# Nanobody design against a Nocardioides sigma-70 region 2 protein

The target was an RNA polymerase sigma-70 region 2 domain-containing protein from Nocardioides.

Target sequence: MPQMASGRAPVALRAVSGDERRHDELEHLLVRSGRGDVDAFTELYDHLAPRVFGLVTRLVPDPAASEAITCEAFVDAWRRSASYDPERCSATAWVLVVAHRLAVRAARA

Starting nanobody, numbered sequentially along the chain: QVQLVESGGGLVQAGGSLRLSCAASGSIANAKSAGWYRQAPGKQRELVAAIINARLILYADSVKGRFTLSRDNAKNTVYLQMNSLKPEDTAVYYCNVRRGGKYWGQGTQVTVSS

A model of the two together, with the target as the first chain:
Amino acid sequence: MPQMASGRAPVALRAVSGDERRHDELEHLLVRSGRGDVDAFTELYDHLAPRVFGLVTRLVPDPAASEAITCEAFVDAWRRSASYDPERCSATAWVLVVAHRLAVRAARA
Amino acid sequence: QVQLVESGGGLVQAGGSLRLSCAASGSIANAKSAGWYRQAPGKQRELVAAIINARLILYADSVKGRFTLSRDNAKNTVYLQMNSLKPEDTAVYYCNVRRGGKYWGQGTQVTVSS
Repeated sequence: MPQMASGRAPVALRAVSGDERRHDELEHLLVRSGRGDVDAFTELYDHLAPRVFGLVTRLVPDPAASEAITCEAFVDAWRRSASYDPERCSATAWVLVVAHRLAVRAARA
Repeated sequence: QVQLVESGGGLVQAGGSLRLSCAASGSIANAKSAGWYRQAPGKQRELVAAIINARLILYADSVKGRFTLSRDNAKNTVYLQMNSLKPEDTAVYYCNVRRGGKYWGQGTQVTVSS
């Protein structure tokens, strides 16, 4: 058990938030996806799919089209994941950029 | 707990087609993933195709456009339709299902002659 007393620094009033830890976890999942790890990609999909769908729906409101574009975005993300660089952007942002491009393309067609 | 039985492998000429079947002893409707991997002699086992959460289908780049993954939940069966086969597709093909645990079939040989 960590002791709150003696020698340790003051209470961690600025401890890493759950959002930061989640972003690190998603980065690892996307890196592993780039190495062909289907289990990692499944977990990434489970965490991000609702947010990606929300983005796509704002641009392409038809529910059937939004769902299809969301799936296409994750398929494209899977195919591109070997080139993902966690030092340049978060996994969430990287996937949302892929989804945004596809949604914009579909909205203009 | 889940037994997987592959069938449909064999010898086929380049350009030909085969359909692999993987019959599961239990329900695959709730599987986190189901699909096919392959291993050629001297190489690592690699993904061919997988369906995730009964929704998202992933393919290896080398088979995209030629292979089609599907499943029949009523028969607890996963299929791999392989068209335009090439000699480099020669391998042992393994069915894989993730449902709680990960389960593998014994494999079925696919040999594509030129």

All structures and binding outcomes here came from computed predictions, not measurements.

## Step 1

The starting nanobody, the first template, received phenylalanine in place of Leu56, glutamate in place of Leu58 and serine in place of Arg98. Leu56 (CDR2) had nestled among the target's Phe41, Tyr45, Cys71, Phe74 and Val75, Leu58 (CDR2) against Phe41 and Trp78, and Arg98 (CDR3) beside Asp39 in a salt bridge.

The variant ranked far lower and could not be placed reliably. Crowding, a buried charge or the missing salt bridge might each have contributed.

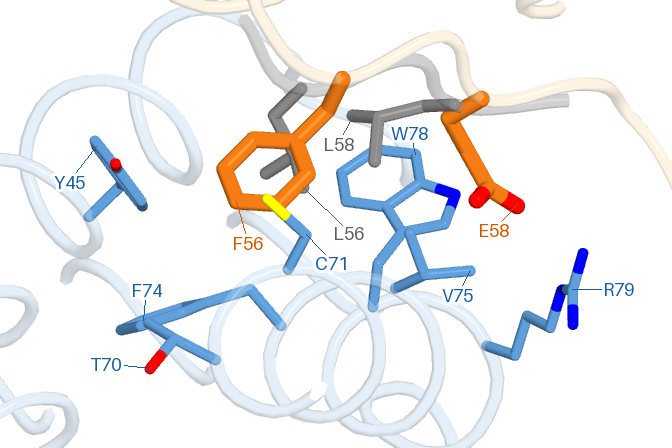
Phe56 and Glu58 near the target's Tyr45, Phe74 and Trp78, with old side chains gray, new ones orange and target residues blue. Dashes in these pictures mark polar contacts in a single prediction; a bond that most other predictions lack is treated as absent in the text.

## Step 2

The edits were serine in place of Lys32 (CDR1), phenylalanine in place of Asn53 (CDR2) and tryptophan in place of Leu56. Lys32 and Asn53 had both bonded to the target's Asp46, while Leu56 occupied its hydrophobic patch.

A large predicted loss followed, with no dependable pose. Asp46 was probably left unpartnered, and tryptophan may have been too bulky.

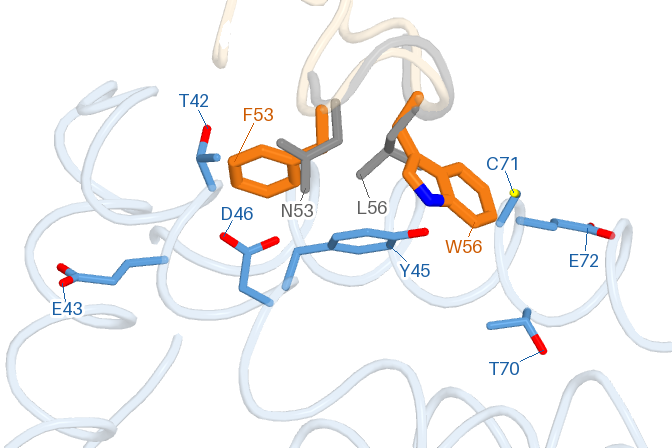
Trp56 and Phe53, laid onto the template's pose, near the target's Tyr45, Asp46 and Cys71.

## Step 3

Threonine went in place of Ile52 (CDR2), isoleucine in place of Arg55 (CDR2) and proline in place of Arg98. The old residues had touched the target's Val38 and Thr42, Cys71, and Asp39, respectively.

This was predicted to impair binding severely, and the pose was uncertain. Removing two arginines may have weakened attraction to the acidic target surface.

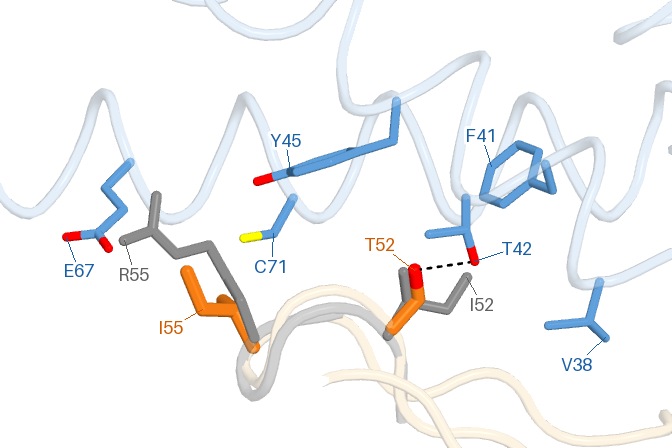
Thr52 and Ile55 near the target's Val38, Thr42 and Cys71.

## Step 4

This step put asparagine in place of Lys32, methionine in place of Arg55 and tryptophan in place of Leu58. Those residues had met the target's Asp46, Cys71, and Phe41 and Trp78, respectively.

The result was a much poorer predicted binder, lacking a trustworthy pose. Tryptophan may not have fitted against the target's aromatic rings.

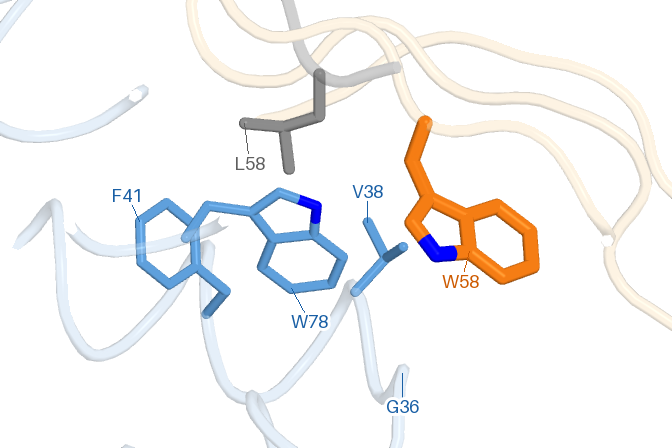
Trp58 near the target's Val38, Phe41 and Trp78.

## Step 5

The nanobody took arginine in place of Asn53, isoleucine in place of Leu56 and arginine in place of Lys102 (CDR3). Asn53 had hydrogen-bonded to the target's Asp46, Leu56 had filled the hydrophobic patch, and Lys102 had paired with Asp39.

The variant ranked higher and became the template. Arg53 lay against the target's Tyr45 and formed a salt bridge with Asp46, which the binder's Lys32 released. Ile56 retained the target's Tyr45, Cys71 and Phe74, Arg102 kept Asp39, and the binder's Ala50 reached Val38. Arginine's combination of reach and charge at 53 plausibly helped, though no edit was isolated.

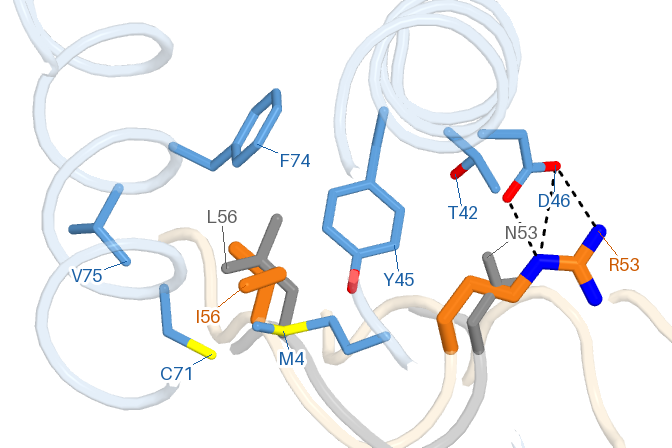
Ile56 and Arg53 near the target's Tyr45, Asp46 and Phe74.

## Step 6

Next came threonine in place of Ser33 (CDR1), methionine in place of Ile56 and tyrosine in place of Arg98. Ser33 had grazed the target's Val38 and Asp39, Ile56 had touched Tyr45, Cys71 and Phe74, and Arg98 had paired with Asp39.

A much weaker binder was expected. Met56 added the target's Phe41 and Val75, and Thr33 reached Thr42, but Tyr98 held no lasting contact. The lost salt bridge may have outweighed the extra packing.

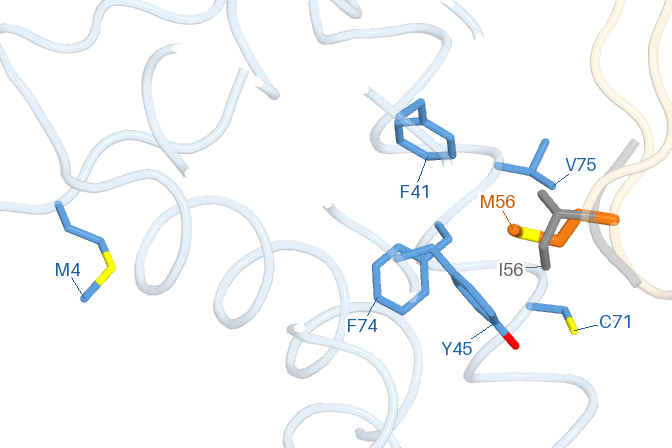
Met56 near the target's Phe41, Tyr45 and Val75.

## Step 7

CDR2 received valine in place of Ile52, glycine in place of Ala54 and valine in place of Leu58. Ile52 had touched the target's Phe41, Thr42 and Tyr45, and Leu58 its Val38, Phe41 and Trp78. Ala54 had no stable partner.

The edits were predicted to improve binding and were carried into the template. Val52 gave up the target's Tyr45, Val58 gave up Val38, and Gly54 stayed free, while the binder's Ile56 gained Phe41 and Val75. Smaller neighbors may have let Ile56 settle more fully into the patch.

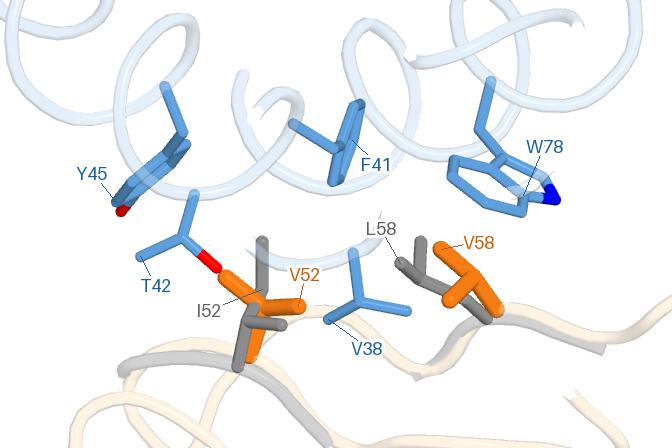
Val52 and Val58 near the target's Phe41, Thr42 and Trp78.

## Step 8

The edits were proline in place of Ala50 (CDR2), glycine in place of Arg53 and serine in place of Arg102. The old residues had engaged the target's Val38, Tyr45 and Asp46, and Asp39, respectively.

The design ranked far lower. Pro50 kept its contact, but both arginine salt bridges vanished, a likely cause. The return of the binder's Lys32 to the target's Asp46 did not compensate.

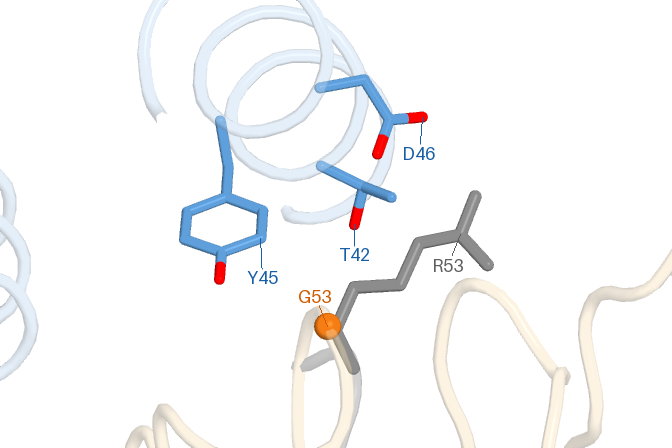
Gly53 near the target's Thr42, Tyr45 and Asp46.

## Step 9

This step put serine in place of Ala29 (CDR1), threonine in place of Ser33 and lysine in place of Arg55. Ala29 had no partner, Ser33 had brushed the target's Val38 and Thr42, and Arg55 had paired with Glu67 while touching Cys71.

Predicted binding was essentially unchanged, so the template stayed. Ser29 remained free, Thr33 rested on the target's Thr42, and Lys55 kept both of arginine's contacts, suggesting that either basic residue served.

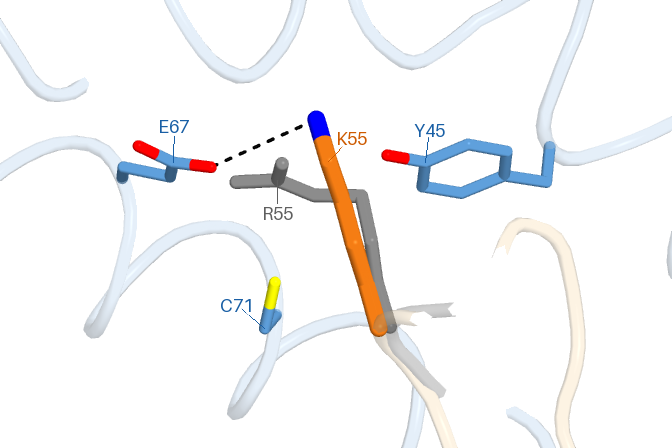
Lys55 near the target's Tyr45, Glu67 and Cys71.

## Step 10

Phenylalanine went in place of Arg53, leucine in place of Ile56 and methionine in place of Arg102. The arginines had paired with the target's Asp46 and Asp39, and Ile56 had spanned the hydrophobic patch.

The predicted loss was large, and no reliable pose emerged. Since Leu56 had fitted the starting design, the missing charges were likelier causes.

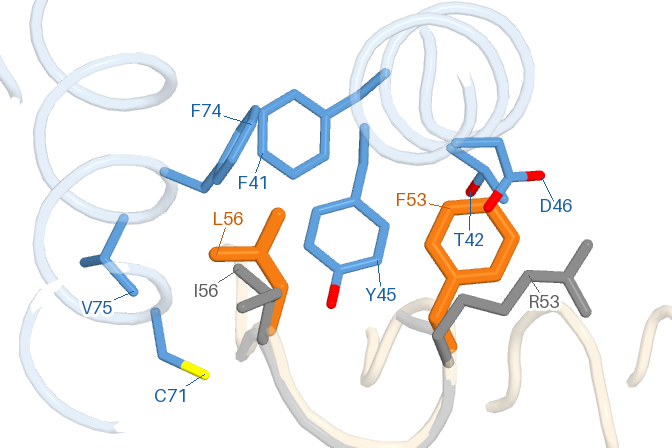
Phe53 and Leu56, laid onto the template's pose, near the target's Tyr45, Asp46 and Phe74.

## Step 11

The nanobody took proline in place of Arg53, tyrosine in place of Arg55 and tyrosine in place of Arg98. These arginines had formed salt bridges with the target's Asp46, Glu67 and Asp39, respectively.

It was a far poorer predicted binder. Pro53 lay against the target's Thr42 and Tyr45, Tyr55 only skimmed Cys71, and Tyr98 made no stable contact. Neutral rings apparently could not replace the charge pairs.

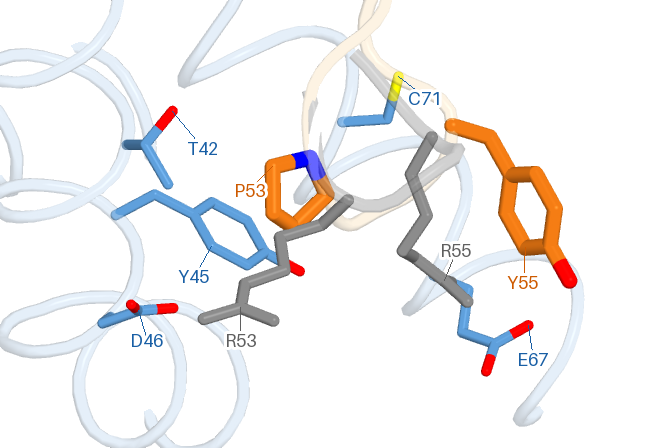
Pro53 and Tyr55 near the target's Tyr45, Asp46 and Glu67.

## Step 12

The edits were aspartate in place of Ser33 and, in CDR2, leucine in place of Ile57 and leucine in place of Tyr59. Ser33 had grazed the target's Val38 and Thr42, Ile57 had grazed Val75, and Tyr59 had made a backbone hydrogen bond with Trp78.

They were predicted to impair binding greatly. Asp33 hydrogen-bonded to the target's Thr42 but sat near Asp39, probably causing repulsion. Leu57 still only brushed Val75, and Leu59 lacked the backbone bond.

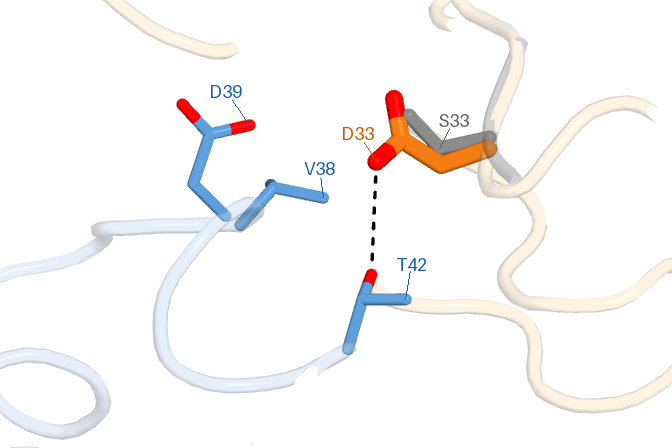
Asp33 near the target's Val38, Asp39 and Thr42.

## Step 13

Next came aspartate in place of Ser33, alanine in place of Tyr59 and tyrosine in place of Arg102. Ser33 had lightly touched the target's Val38 and Thr42, Tyr59 had bonded to Trp78, and Arg102 to Asp39.

The variant ranked far lower. Its pose shifted, and none of the new residues kept a lasting contact. Adding an acid while removing a base probably disfavored docking beside the target's Asp39.

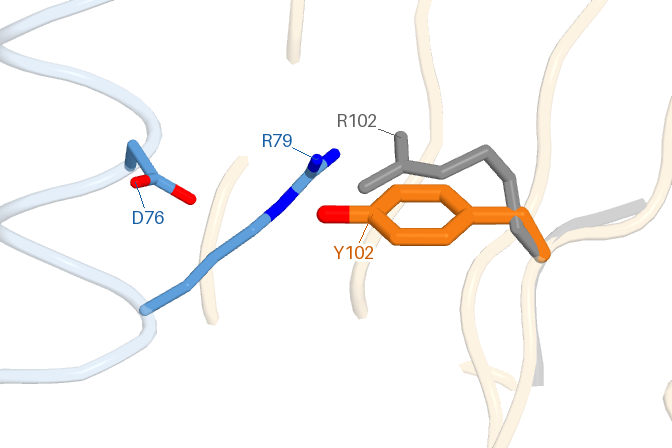
Tyr102 near the target's Asp76 and Arg79, with the old binder laid onto the new pose.

## Step 14

This step put threonine in place of Ser33, lysine in place of Arg55 and leucine in place of Ile56. Ser33 had skimmed the target's Val38 and Thr42, Arg55 had met Glu67 and Cys71, and Ile56 had covered the hydrophobic patch.

The design ranked about level, and the template was retained. Thr33 stayed marginal, Lys55 kept the target's Glu67, and Leu56 matched isoleucine's contacts. Preserving charge and approximate size seemed sufficient.

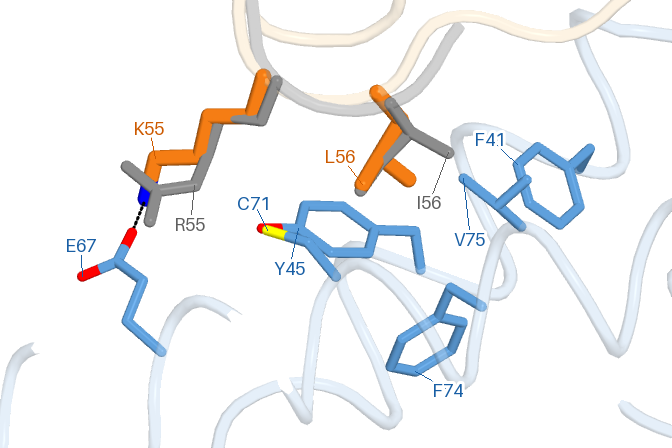
Leu56 and Lys55 near the target's Phe41, Glu67 and Phe74.

## Step 15

CDR2 received tryptophan in place of Ile56, methionine in place of Ile57 and isoleucine in place of Val58. Ile56 had filled the target's hydrophobic patch, Ile57 had brushed Val75, and Val58 had touched Phe41 and Trp78.

A much weaker binder was expected, and its placement was uncertain. As in step 2, tryptophan probably overfilled the space at 56.

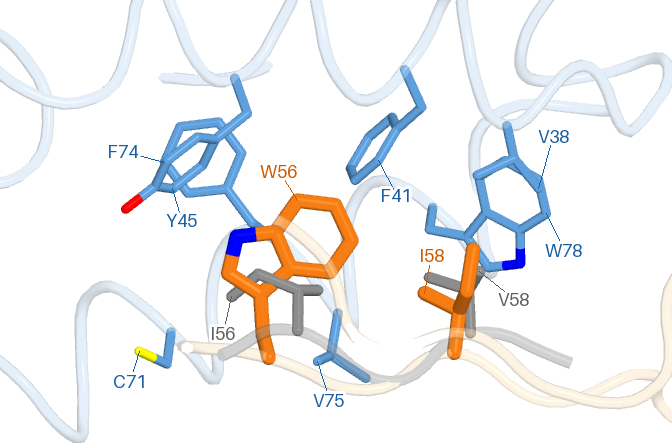
Trp56 and Ile58 near the target's Phe41, Phe74 and Trp78.

## Step 16

Leucine went in place of Lys32, tryptophan in place of Ile56 and lysine in place of Arg102. The old residues had met the target's Thr42 (lightly), hydrophobic patch and Asp39, respectively.

The outcome was a large predicted loss without a credible pose. Lys32 had been marginal and position 102 kept its charge, which again pointed toward Trp56.

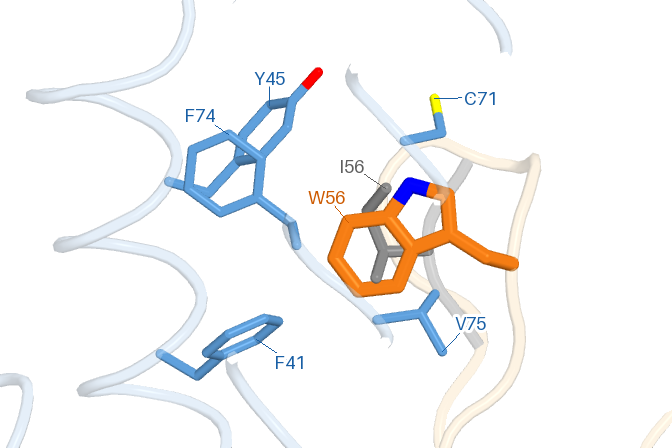
Trp56 near the target's Phe41, Tyr45 and Phe74.

## Step 17

The edits were tyrosine in place of Lys32, tryptophan in place of Ile56 and tryptophan in place of Val58. Lys32 had grazed the target's Thr42, while Ile56 and Val58 had covered the surface around Phe41.

This variant ranked far lower and could not be positioned reliably. Two large rings probably kept CDR2 from seating against the target's helices.

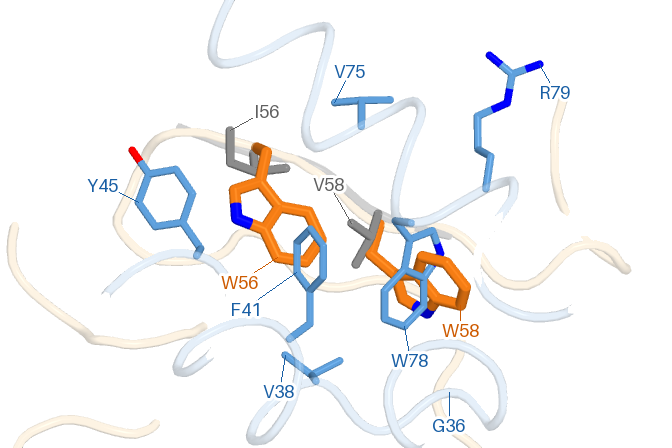
Trp56 and Trp58, laid onto the template's pose, near the target's Phe41, Val75 and Trp78.

## Step 18

The nanobody took threonine in place of Ser33, leucine in place of Val58 and lysine in place of Arg102. Ser33 had brushed the target's Val38 and Thr42, Val58 had touched Phe41 and Trp78, and Arg102 had paired with Asp39.

Predicted binding held roughly steady, leaving the template unchanged. Thr33 and Leu58 both leaned on the target's Val38, and Lys102 kept the salt bridge. The binder's Ile56 lost the target's Val75, and its Tyr59 lost the bond to Trp78, so small gains and losses may have balanced.

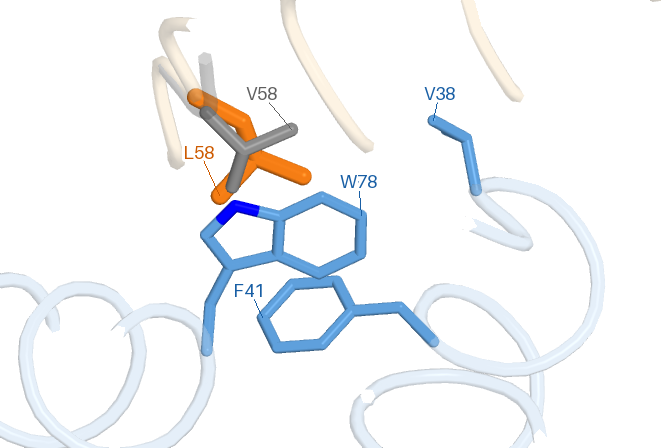
Leu58 near the target's Val38, Phe41 and Trp78.

## Step 19

This step put tyrosine in place of Ser33, tyrosine in place of Arg55 and lysine in place of Arg102. Ser33 had skimmed the target's Val38 and Thr42, and the arginines had paired with Glu67 and Asp39.

The variant was a poorer predicted binder. Tyr33 hydrogen-bonded to the target's Asp39 and Tyr55 to Tyr45, while Lys102 kept its salt bridge. The new bonds may not have repaid the lost pairing with the target's Glu67.

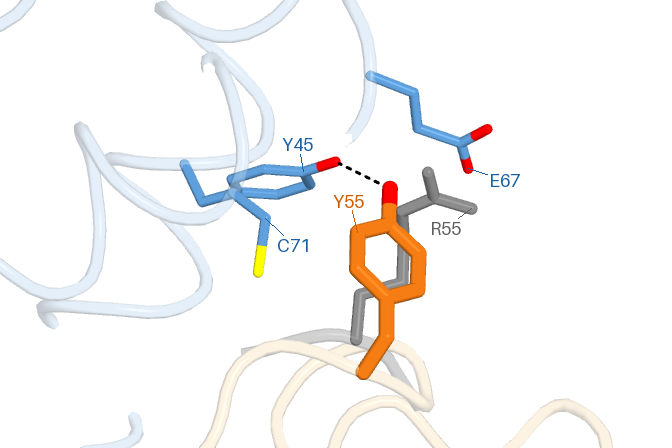
Tyr55 near the target's Tyr45, Glu67 and Cys71.

## What the predictions favored

The best design came from step 7 and carried Val52, Arg53, Gly54, Ile56, Val58 and Arg102. It ranked far higher than the start, with a confidently modelled interface.

Final sequence: QVQLVESGGGLVQAGGSLRLSCAASGSIANAKSAGWYRQAPGKQRELVAAIVRGRIIVYADSVKGRFTLSRDNAKNTVYLQMNSLKPEDTAVYYCNVRRGGRYWGQGTQVTVSS

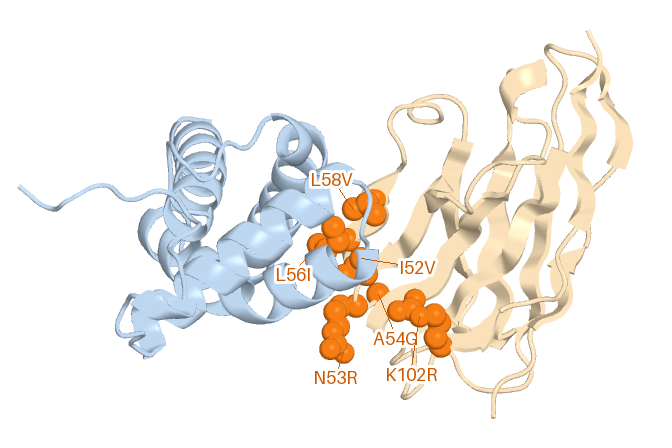
The whole final complex, with the target pale blue, the binder pale orange and side chains differing from the start as orange spheres.

The predictions favored compact aliphatic side chains on the target's hydrophobic patch: isoleucine or leucine at binder position 56, and valine or leucine at 58, against the target's Phe41 and Trp78. The binder's Leu47, Ala50 and Val52 extended this packing toward the target's Val38 and Thr42.

Around that core they favored positive charge: arginine at 53 for the target's Asp46, arginine or lysine at 55 for Glu67, and arginine at 98 with arginine or lysine at 102 for Asp39. Serine or threonine suited position 33.

They disfavored aromatic residues at 56, tryptophan or glutamate at 58, aspartate at 33, and neutral replacements for those basic residues. Replacing the binder's Tyr59 also accompanied predicted losses, though always alongside Asp33. Because edits came in groups, these preferences remained inferences from recurring patterns.